Mutations of a minibinder against a BrnT family toxin

Target, a BrnT family toxin from Hyphomicrobiales: MQHKYTWDEPKRVSNIEKHGIDFQDAVEVFSDPDALSFRSSAEHNEDRYLTIGRCNGRVITVVFTWRDEAIRLISARAARKEERQRYGP

Starting minibinder: NKEIERLELAKKFFEKAKKILKKLKKLEKRYEKMSEEERILFKRLLSALQHAIFAYLFMKKAGFVKSGEYERLFEEAKRFVEEQERKAQ

Predicted complex (target, then binder):
Amino acid sequence: MQHKYTWDEPKRVSNIEKHGIDFQDAVEVFSDPDALSFRSSAEHNEDRYLTIGRCNGRVITVVFTWRDEAIRLISARAARKEERQRYGP
Amino acid sequence: NKEIERLELAKKFFEKAKKILKKLKKLEKRYEKMSEEERILFKRLLSALQHAIFAYLFMKKAGFVKSGEYERLFEEAKRFVEEQERKAQ
Repeated sequence: MQHKYTWDEPKRVSNIEKHGIDFQDAVEVFSDPDALSFRSSAEHNEDRYLTIGRCNGRVITVVFTWRDEAIRLISARAARKEERQRYGP
Repeated sequence: NKEIERLELAKKFFEKAKKILKKLKKLEKRYEKMSEEERILFKRLLSALQHAIFAYLFMKKAGFVKSGEYERLFEEAKRFVEEQERKAQ
């Protein structure tokens, strides 16, 4: 099966070290029917988005770009309190 | 059986997007009269719809849905979200 997502490999490794989340696992949020996605207001040079969704039973936030019908992961971290509240129970 | 799981997921996102879009259109008809609670719901539903759009596009790119399947609904959803983003500027 072809890779459906891309990422910078050094960024994947550093994300595991920093946040304990592997991008290979984080993509589960895109299959979460209850996840929420929206454009990032903090970025202005790319089409950046956030997805708040479930991965391995916990709620995480994935930052990614959408370009040329490809998803490129930038970071994945545990959801903040306000993000978990927005996601719901 | 992975093929069945993929078809069920695609159908789930389609049905969810259809329901969300219907609710959003009803709220939009009274946009100027929305309560604060309704505005919060409206924003959440937009985020849920945006996620369903991404999930659909991903599943289409990965070959989980046939070309043209669900396309009318998701094109309508994309236009709706783009219109709402334009109005917010």

All complex structures described here are computed, and the effects on binding are inferred from those models rather than measured.

(1) Arg44Glu is predicted to weaken binding greatly relative to the starting design, which remains the baseline. Arg44, in binder helix 2, lies against target Leu36 and hydrogen-bonds to the backbone of target Arg86 and Tyr87. With glutamate, no reliable complex emerges. A likely reason is that the shorter, negatively charged side chain cannot donate hydrogen bonds to backbone carbonyls as arginine does.

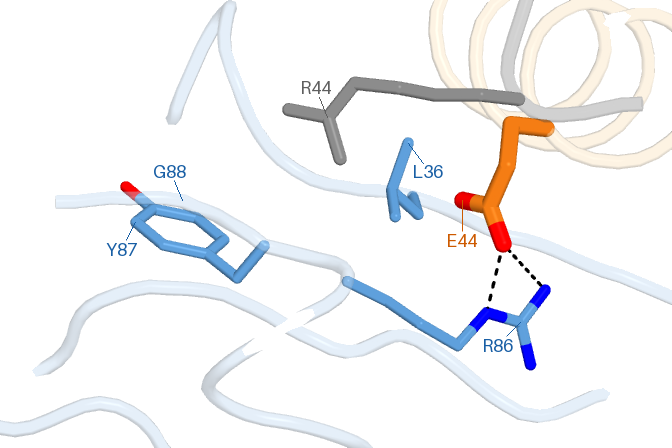
Arg44Glu beside target Leu36, Arg86 and Tyr87, with the old side chain in gray, the new one in orange and target residues in blue. Each close-up shows one of several predicted models, with close polar atoms joined by dashes; some don't hold up in repeat predictions, and the text doesn't count them.

(2) With Phe13Leu, predicted binding is much weaker, and the mutation is dropped. Phe13, in binder helix 1, rests on the target's Ser31, Asp32 and Pro33. The leucine candidate cannot be placed on the target with confidence, which suggests that hydrophobicity alone does not replace a flat ring at this spot.

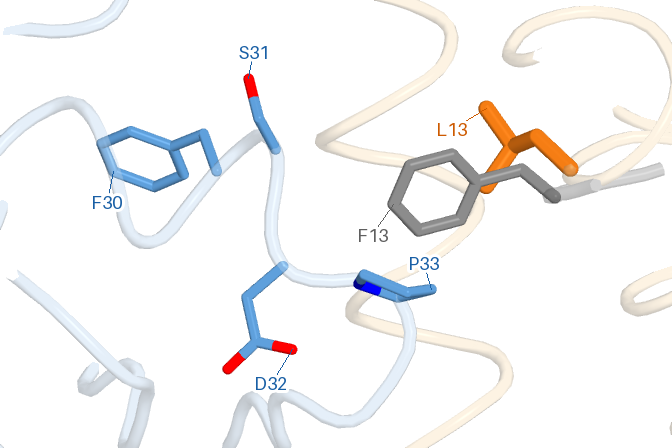
Phe13Leu with target Phe30, Ser31, Asp32 and Pro33.

(3) Lys61Gln is predicted to strengthen binding and becomes the baseline. In binder helix 2, Lys61 only grazes target Glu69, while glutamine lightly touches target Thr6 and Glu69 through Ile71. Nearby, binder Phe54 gains target Phe30, and binder Phe58 gains target Val27 and Phe30. Binder Phe58 and Ala62 leave target Lys4, and binder Ser47 loses its hydrogen bond to target Arg86. The benefit may come from helix 2 settling onto hydrophobic surface more than from the glutamine's own contacts.

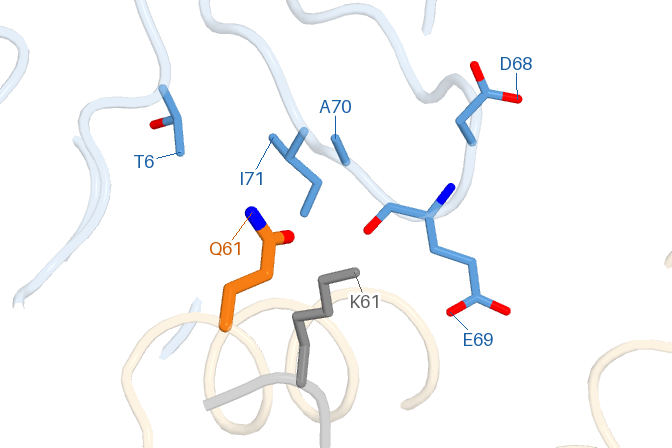
Lys61Gln with target Thr6, Glu69, Ala70 and Ile71.

(4) His51Tyr gives far weaker predicted binding and is not kept. His51, in the middle of binder helix 2, hydrogen-bonds to target Ser37 and to the backbone of target Val29 and Asp32, while packing among Phe30, Ala35, Leu36 and Ser37. The tyrosine candidate has no dependable binding mode. Its longer side chain probably cannot match the geometry of the imidazole nitrogens.

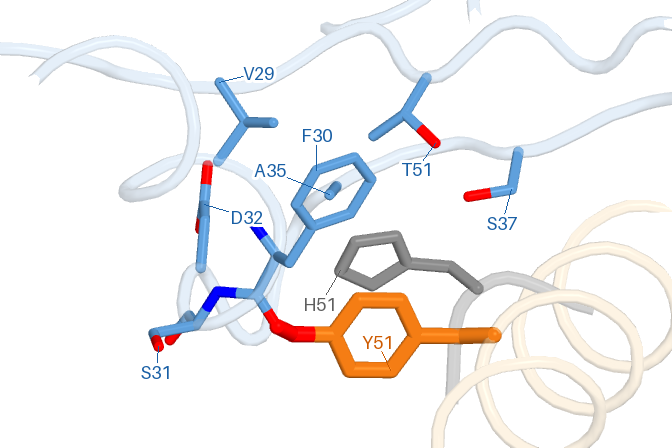
His51Tyr with target Val29, Phe30, Asp32, Ala35 and Ser37.

(5) His51Phe is predicted to weaken binding sharply, so histidine stays. Phenylalanine occupies the same site, against target Val29, Phe30, Asp32, Ala35, Leu36 and Thr51, but the hydrogen bonds and the contact with target Ser37 disappear. Filling the site is apparently insufficient when its polar groups are left without a partner.

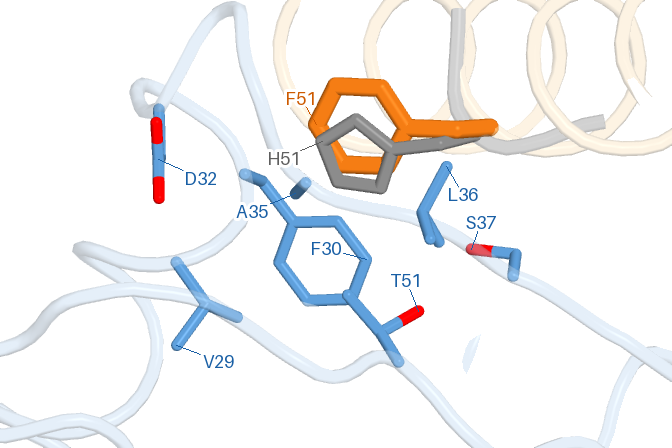
His51Phe with target Val29, Phe30, Asp32, Ala35, Leu36, Ser37 and Thr51.

(6) For Ser47Ile + Phe54Val + Lys78Asp, predicted binding is much weaker, and the baseline stands. Binder Ser47 touches target Leu36 and shares a backbone hydrogen bond with target Ser37. Binder Phe54 covers target Phe30, Ser37, Tyr49, Phe64, Trp66 and Ile71, and Lys78, in binder helix 3, leans on that same Trp66. No convincing complex forms. Removing the ring from such a broad, largely aromatic patch is a plausible cause, but the three mutations cannot be separated.

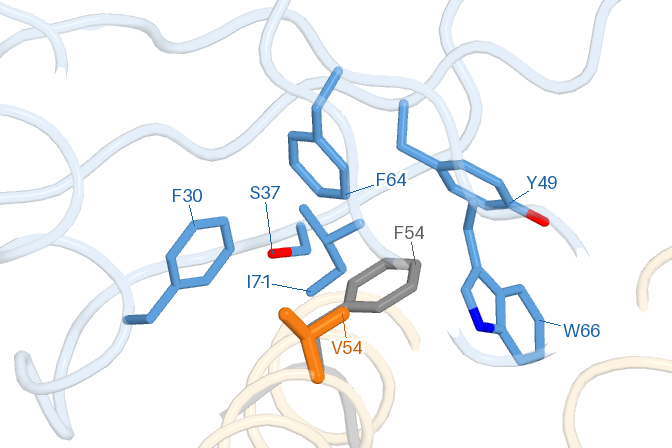
Phe54Val, laid onto the baseline's pose, with target Phe30, Tyr49, Phe64, Trp66 and Ile71.

(7) Phe13Gln is predicted to weaken binding and is set aside. Glutamine keeps target Pro33 but not Ser31 or Asp32, and binder Lys12 also slips off Pro33. New contacts with target Glu69, packing by binder Leu57 and a salt bridge from binder Lys60, do not compensate. Both replacements of Phe13 point to the value of the ring's broad face, although the contacts do not explain why glutamine costs less than leucine.

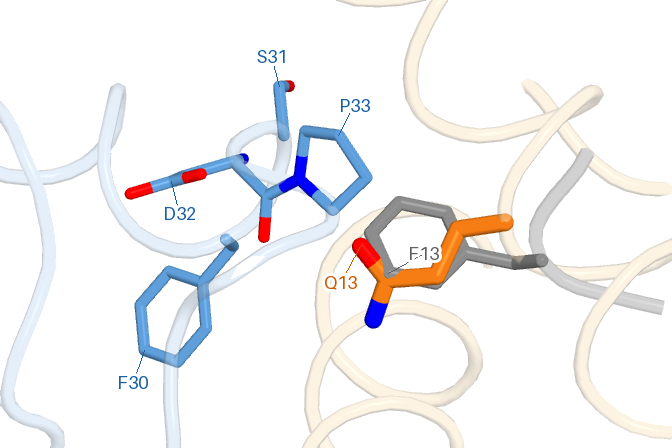
Phe13Gln with target Ser31, Asp32 and Pro33.

(8) Lys16Glu + Ala48Tyr + Glu85Ala leads to far weaker predicted binding, and none is retained. Binder Lys16 packs on target Pro33, hydrogen-bonds to its backbone and forms a salt bridge with target Asp34. Binder Glu85 pairs with target Arg39, and binder Ala48 just reaches target Ala35 and Leu36. The candidate's position on the target is unresolved. Charge reversal beside Asp34, loss of the Arg39 pairing and crowding by tyrosine could each contribute.

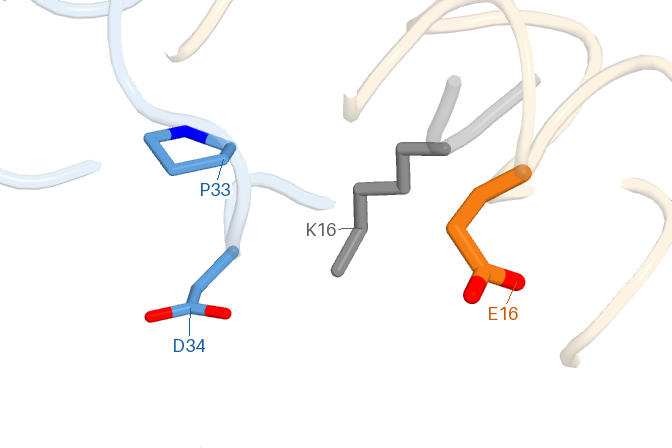
Lys16Glu with target Pro33 and Asp34.

(9) Leu9Tyr leaves predicted binding about the same, and leucine is retained. In binder helix 1, packing against target Ser31 gives way to a hydrogen bond with that residue's backbone. Binder Gln50 gains target Tyr49, binder Ile53 gains target Trp66, and the backbone of binder Phe54 hydrogen-bonds to target Tyr5. However, binder Lys12 loses target Pro33, and binder Phe13 loses target Ser31 and Asp32. Gains and losses seem to cancel.

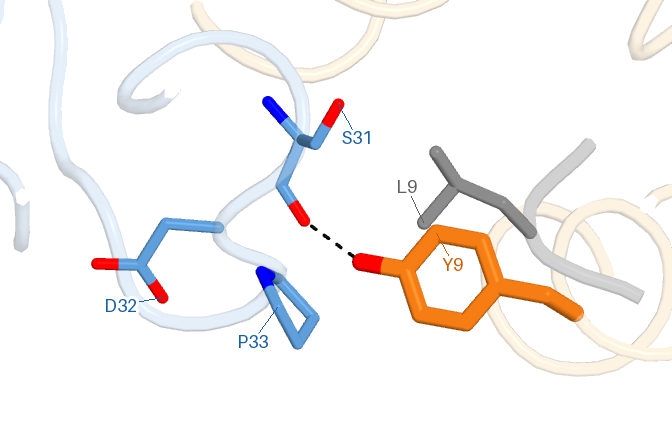
Leu9Tyr with target Ser31, Asp32 and Pro33.

(10) With Ser47Met, predicted binding is stronger, and this candidate becomes the baseline. Methionine, in binder helix 2, preserves the contact with target Leu36 and the backbone hydrogen bond to Ser37, and it extends to target Phe38 and Arg86. The long, flexible, nonpolar side chain probably covers surface beside the target strand that serine cannot reach. Farther along the helix, binder Leu57 picks up target Glu69 and Ile71, and binder Lys60 forms a salt bridge with Glu69.

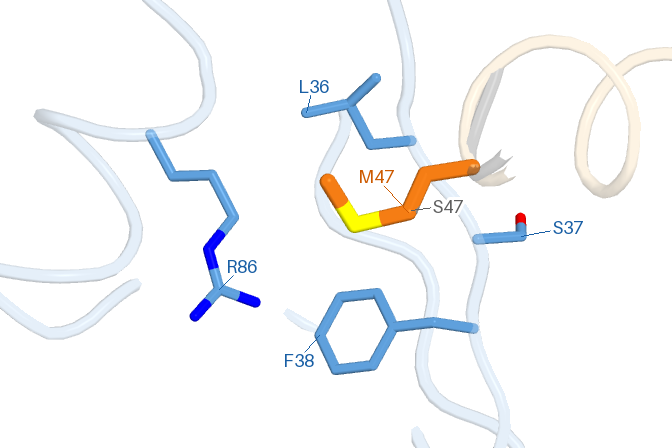
Ser47Met with target Leu36, Ser37, Phe38 and Arg86.

(11) Tyr31Glu makes no appreciable difference to predicted binding and is not carried forward. Neither side chain at this position in binder helix 1 touches the target consistently, which probably explains why exchanging a ring for a charge is tolerated.

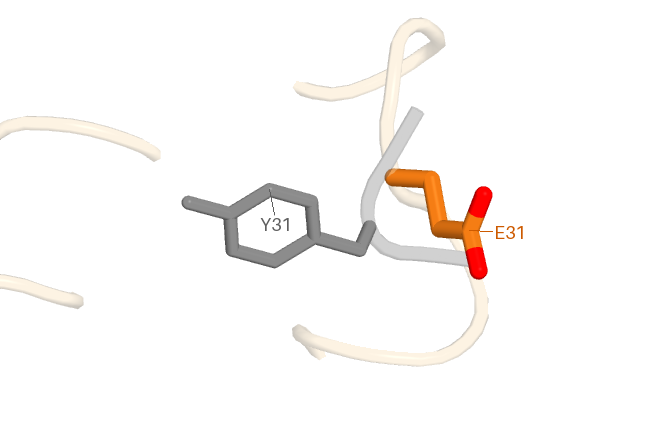
Tyr31Glu, with no target residue close enough to be drawn.

(12) Predicted binding is essentially unchanged by Met34Leu, so the baseline keeps methionine. The position lies in the loop after binder helix 1, and this conservative exchange neither makes nor breaks a persistent target contact.

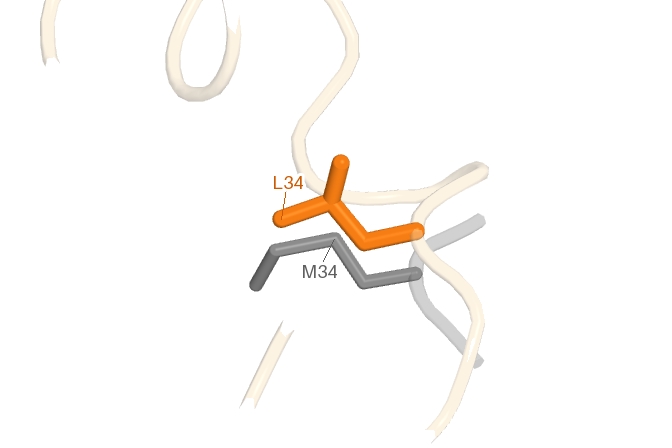
Met34Leu, with no target residue near enough to appear.

(13) Arg44Val + Phe54Val + Lys78Val is predicted to weaken binding and is discarded. The binder docks differently. Its residue 44 abandons target Leu36, Arg86 and Tyr87 for Phe30, Phe64, Trp66 and Ile71, much of the patch that binder Phe54 occupies in the baseline. Binder Val54 moves to target Met1, and binder Val78 lacks the lysine's contact with Trp66. Removing several anchors together probably lets the binder shift, so no single valine can be blamed.

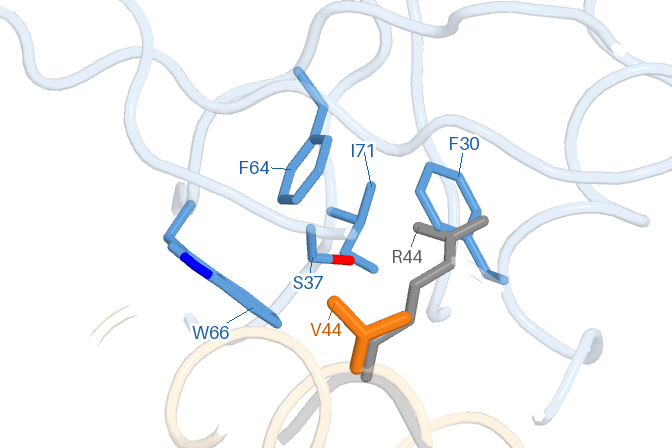
Arg44Val, with the old binder laid onto the new pose, beside target Phe30, Phe64, Trp66 and Ile71.

(14) Glu3Leu + Ile53Val + Phe58Leu is predicted to strengthen binding, and all three enter the baseline. Binder position 3 has no stable target contact before or after, and Val53 gives up isoleucine's marginal contact with target Trp66. Binder Leu58 keeps target Tyr5 and Phe30 and trades Val27 for Trp66. Binder Lys16 gains packing on target Pro33, whereas binder Phe54 loses target Phe30 and binder Leu57 loses target Glu69 and Ile71. Leucine at 58 may fit better among the target's rings, but its contribution is not isolated.

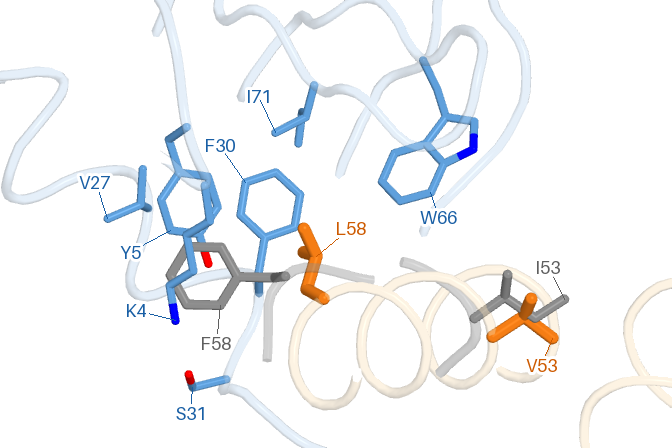
Phe58Leu and Ile53Val with target Tyr5, Val27, Phe30 and Trp66.

(15) His51Val makes predicted binding far weaker and is dropped. Valine cannot provide histidine's hydrogen bonds to target Val29, Asp32 and Ser37, and no trustworthy complex is obtained. Since smaller and larger side chains both fare poorly here, the site appears to need histidine's particular shape and polarity.

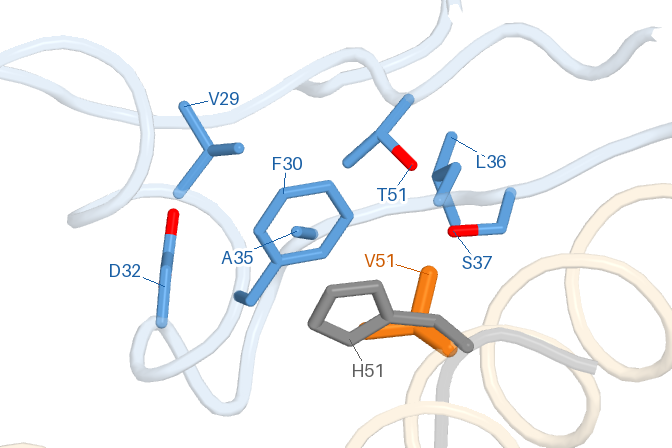
His51Val, laid onto the baseline's pose, with target Val29, Phe30, Asp32 and Ser37.

(16) His51Arg + Ala55Tyr + Leu57Ala is predicted to weaken binding greatly, leaving the baseline in place. The candidate has no well-defined position on the target. Arginine can donate hydrogen bonds but may be too long for the histidine site. Tyrosine adds bulk where binder Ala55 just meets target Phe30, and alanine removes the side chain with which binder Leu57 reaches target Trp66. Losing His51 could suffice, given the earlier candidates, but the effects are confounded.

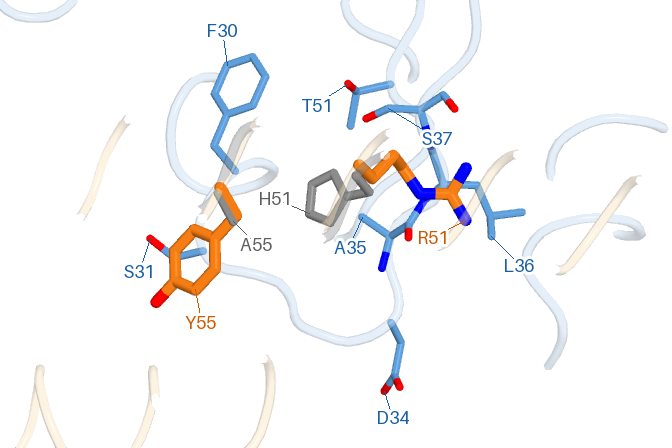
His51Arg and Ala55Tyr, laid onto the baseline's pose, with target Phe30, Ala35, Leu36 and Ser37.

(17) With Phe54Leu + Ala55Gln + Glu85Tyr, predicted binding is much weaker, and the set is not adopted. Binder Leu54 keeps target Trp66 and gains Phe30 and Ile71 but loses Ser37, Tyr49 and Phe64. Binder Gln55 hydrogen-bonds to the backbone of target Phe30 and Asp32. Binder Tyr85 replaces the salt bridge to target Arg39 with packing and a hydrogen bond to its backbone. Although binder Leu58 gains target Ile71, binder Leu9 and Phe13 lose target Ser31, and binder Lys12 loses target Pro33. The new contacts apparently do not offset these losses.

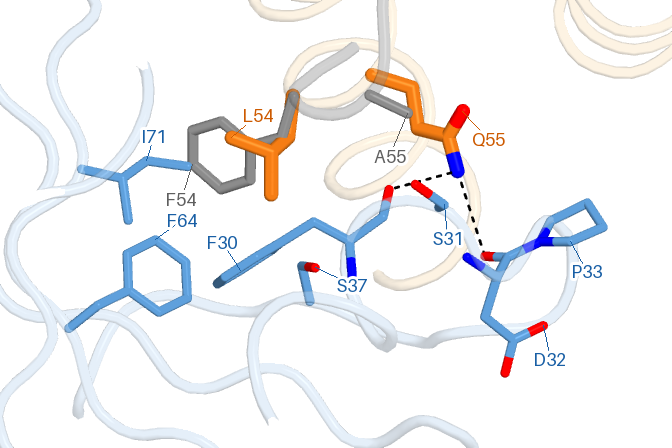
Phe54Leu and Ala55Gln with target Phe30, Asp32, Ser37, Phe64 and Ile71.

(18) Phe54Asp is predicted to weaken binding severely and is not kept. Binder Phe54 rests on target Ser37, Tyr49, Phe64 and Trp66, and the aspartate candidate yields no credible complex. A short, charged side chain would leave these rings uncovered and be costly to bury. This single mutation supports the importance of Phe54 suggested by the combined ones.

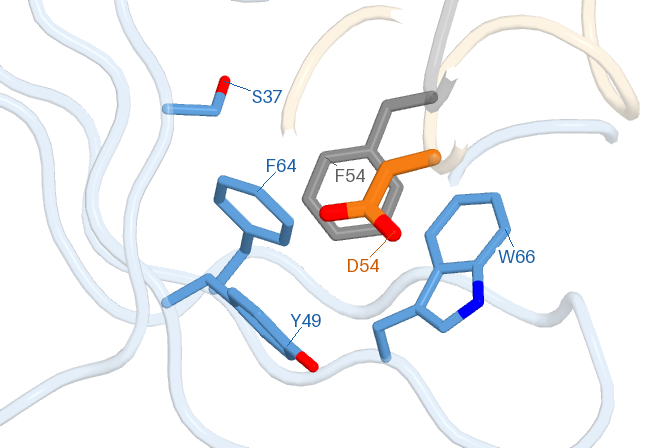
Phe54Asp, laid onto the baseline's pose, with target Ser37, Tyr49, Phe64 and Trp66.

The best design is candidate 14, which carries Glu3Leu + Ser47Met + Ile53Val + Phe58Leu + Lys61Gln. Its interface is modelled with confidence, and its predicted binding is much stronger than that of the starting design.

Final minibinder: NKLIERLELAKKFFEKAKKILKKLKKLEKRYEKMSEEERILFKRLLMALQHAVFAYLLMKQAGFVKSGEYERLFEEAKRFVEEQERKAQ

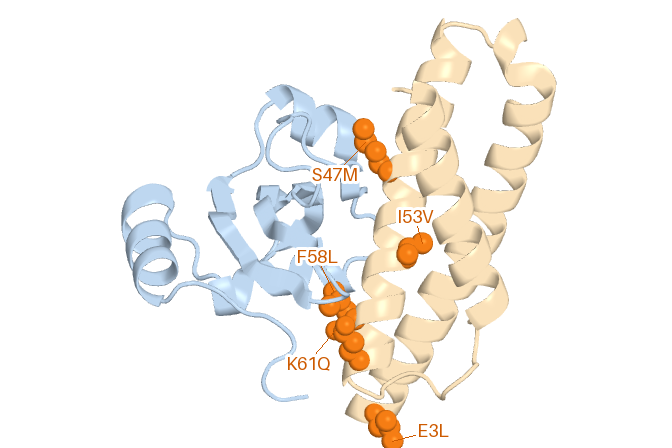
The final complex, with the target in pale blue, the binder in pale orange and side chains that differ from the start as orange spheres.

The predictions favor a binder whose helix 2 combines precise hydrogen bonding with hydrophobic packing. They call for histidine at binder position 51, bonded to target Val29, Asp32 and Ser37, and phenylalanine at 54, over target Tyr49, Phe64 and Trp66. At one end of the helix, they favor Arg44 reaching the backbone of target Arg86 and Tyr87, and a long nonpolar side chain, Met47, against target Leu36, Phe38 and Arg86. At the other, neutral Gln61 is preferred to lysine and, in the final model, hydrogen-bonds to the backbone of target Glu69. Binder Leu57 and Leu58 pack around target Trp66, although neither is tested alone.

On binder helix 1, the models favor the ring of Phe13 over target Ser31 to Pro33. Salt bridges from binder Lys16 to target Asp34 and from binder Glu85 to target Arg39 appear worth preserving, on evidence from combined mutations only. Binder positions 9, 31 and 34 tolerate the replacements tried. The predictions argue against replacing His51, exchanging Phe13 or Phe54 for smaller or polar side chains, and placing an acidic residue at binder position 44 or 54.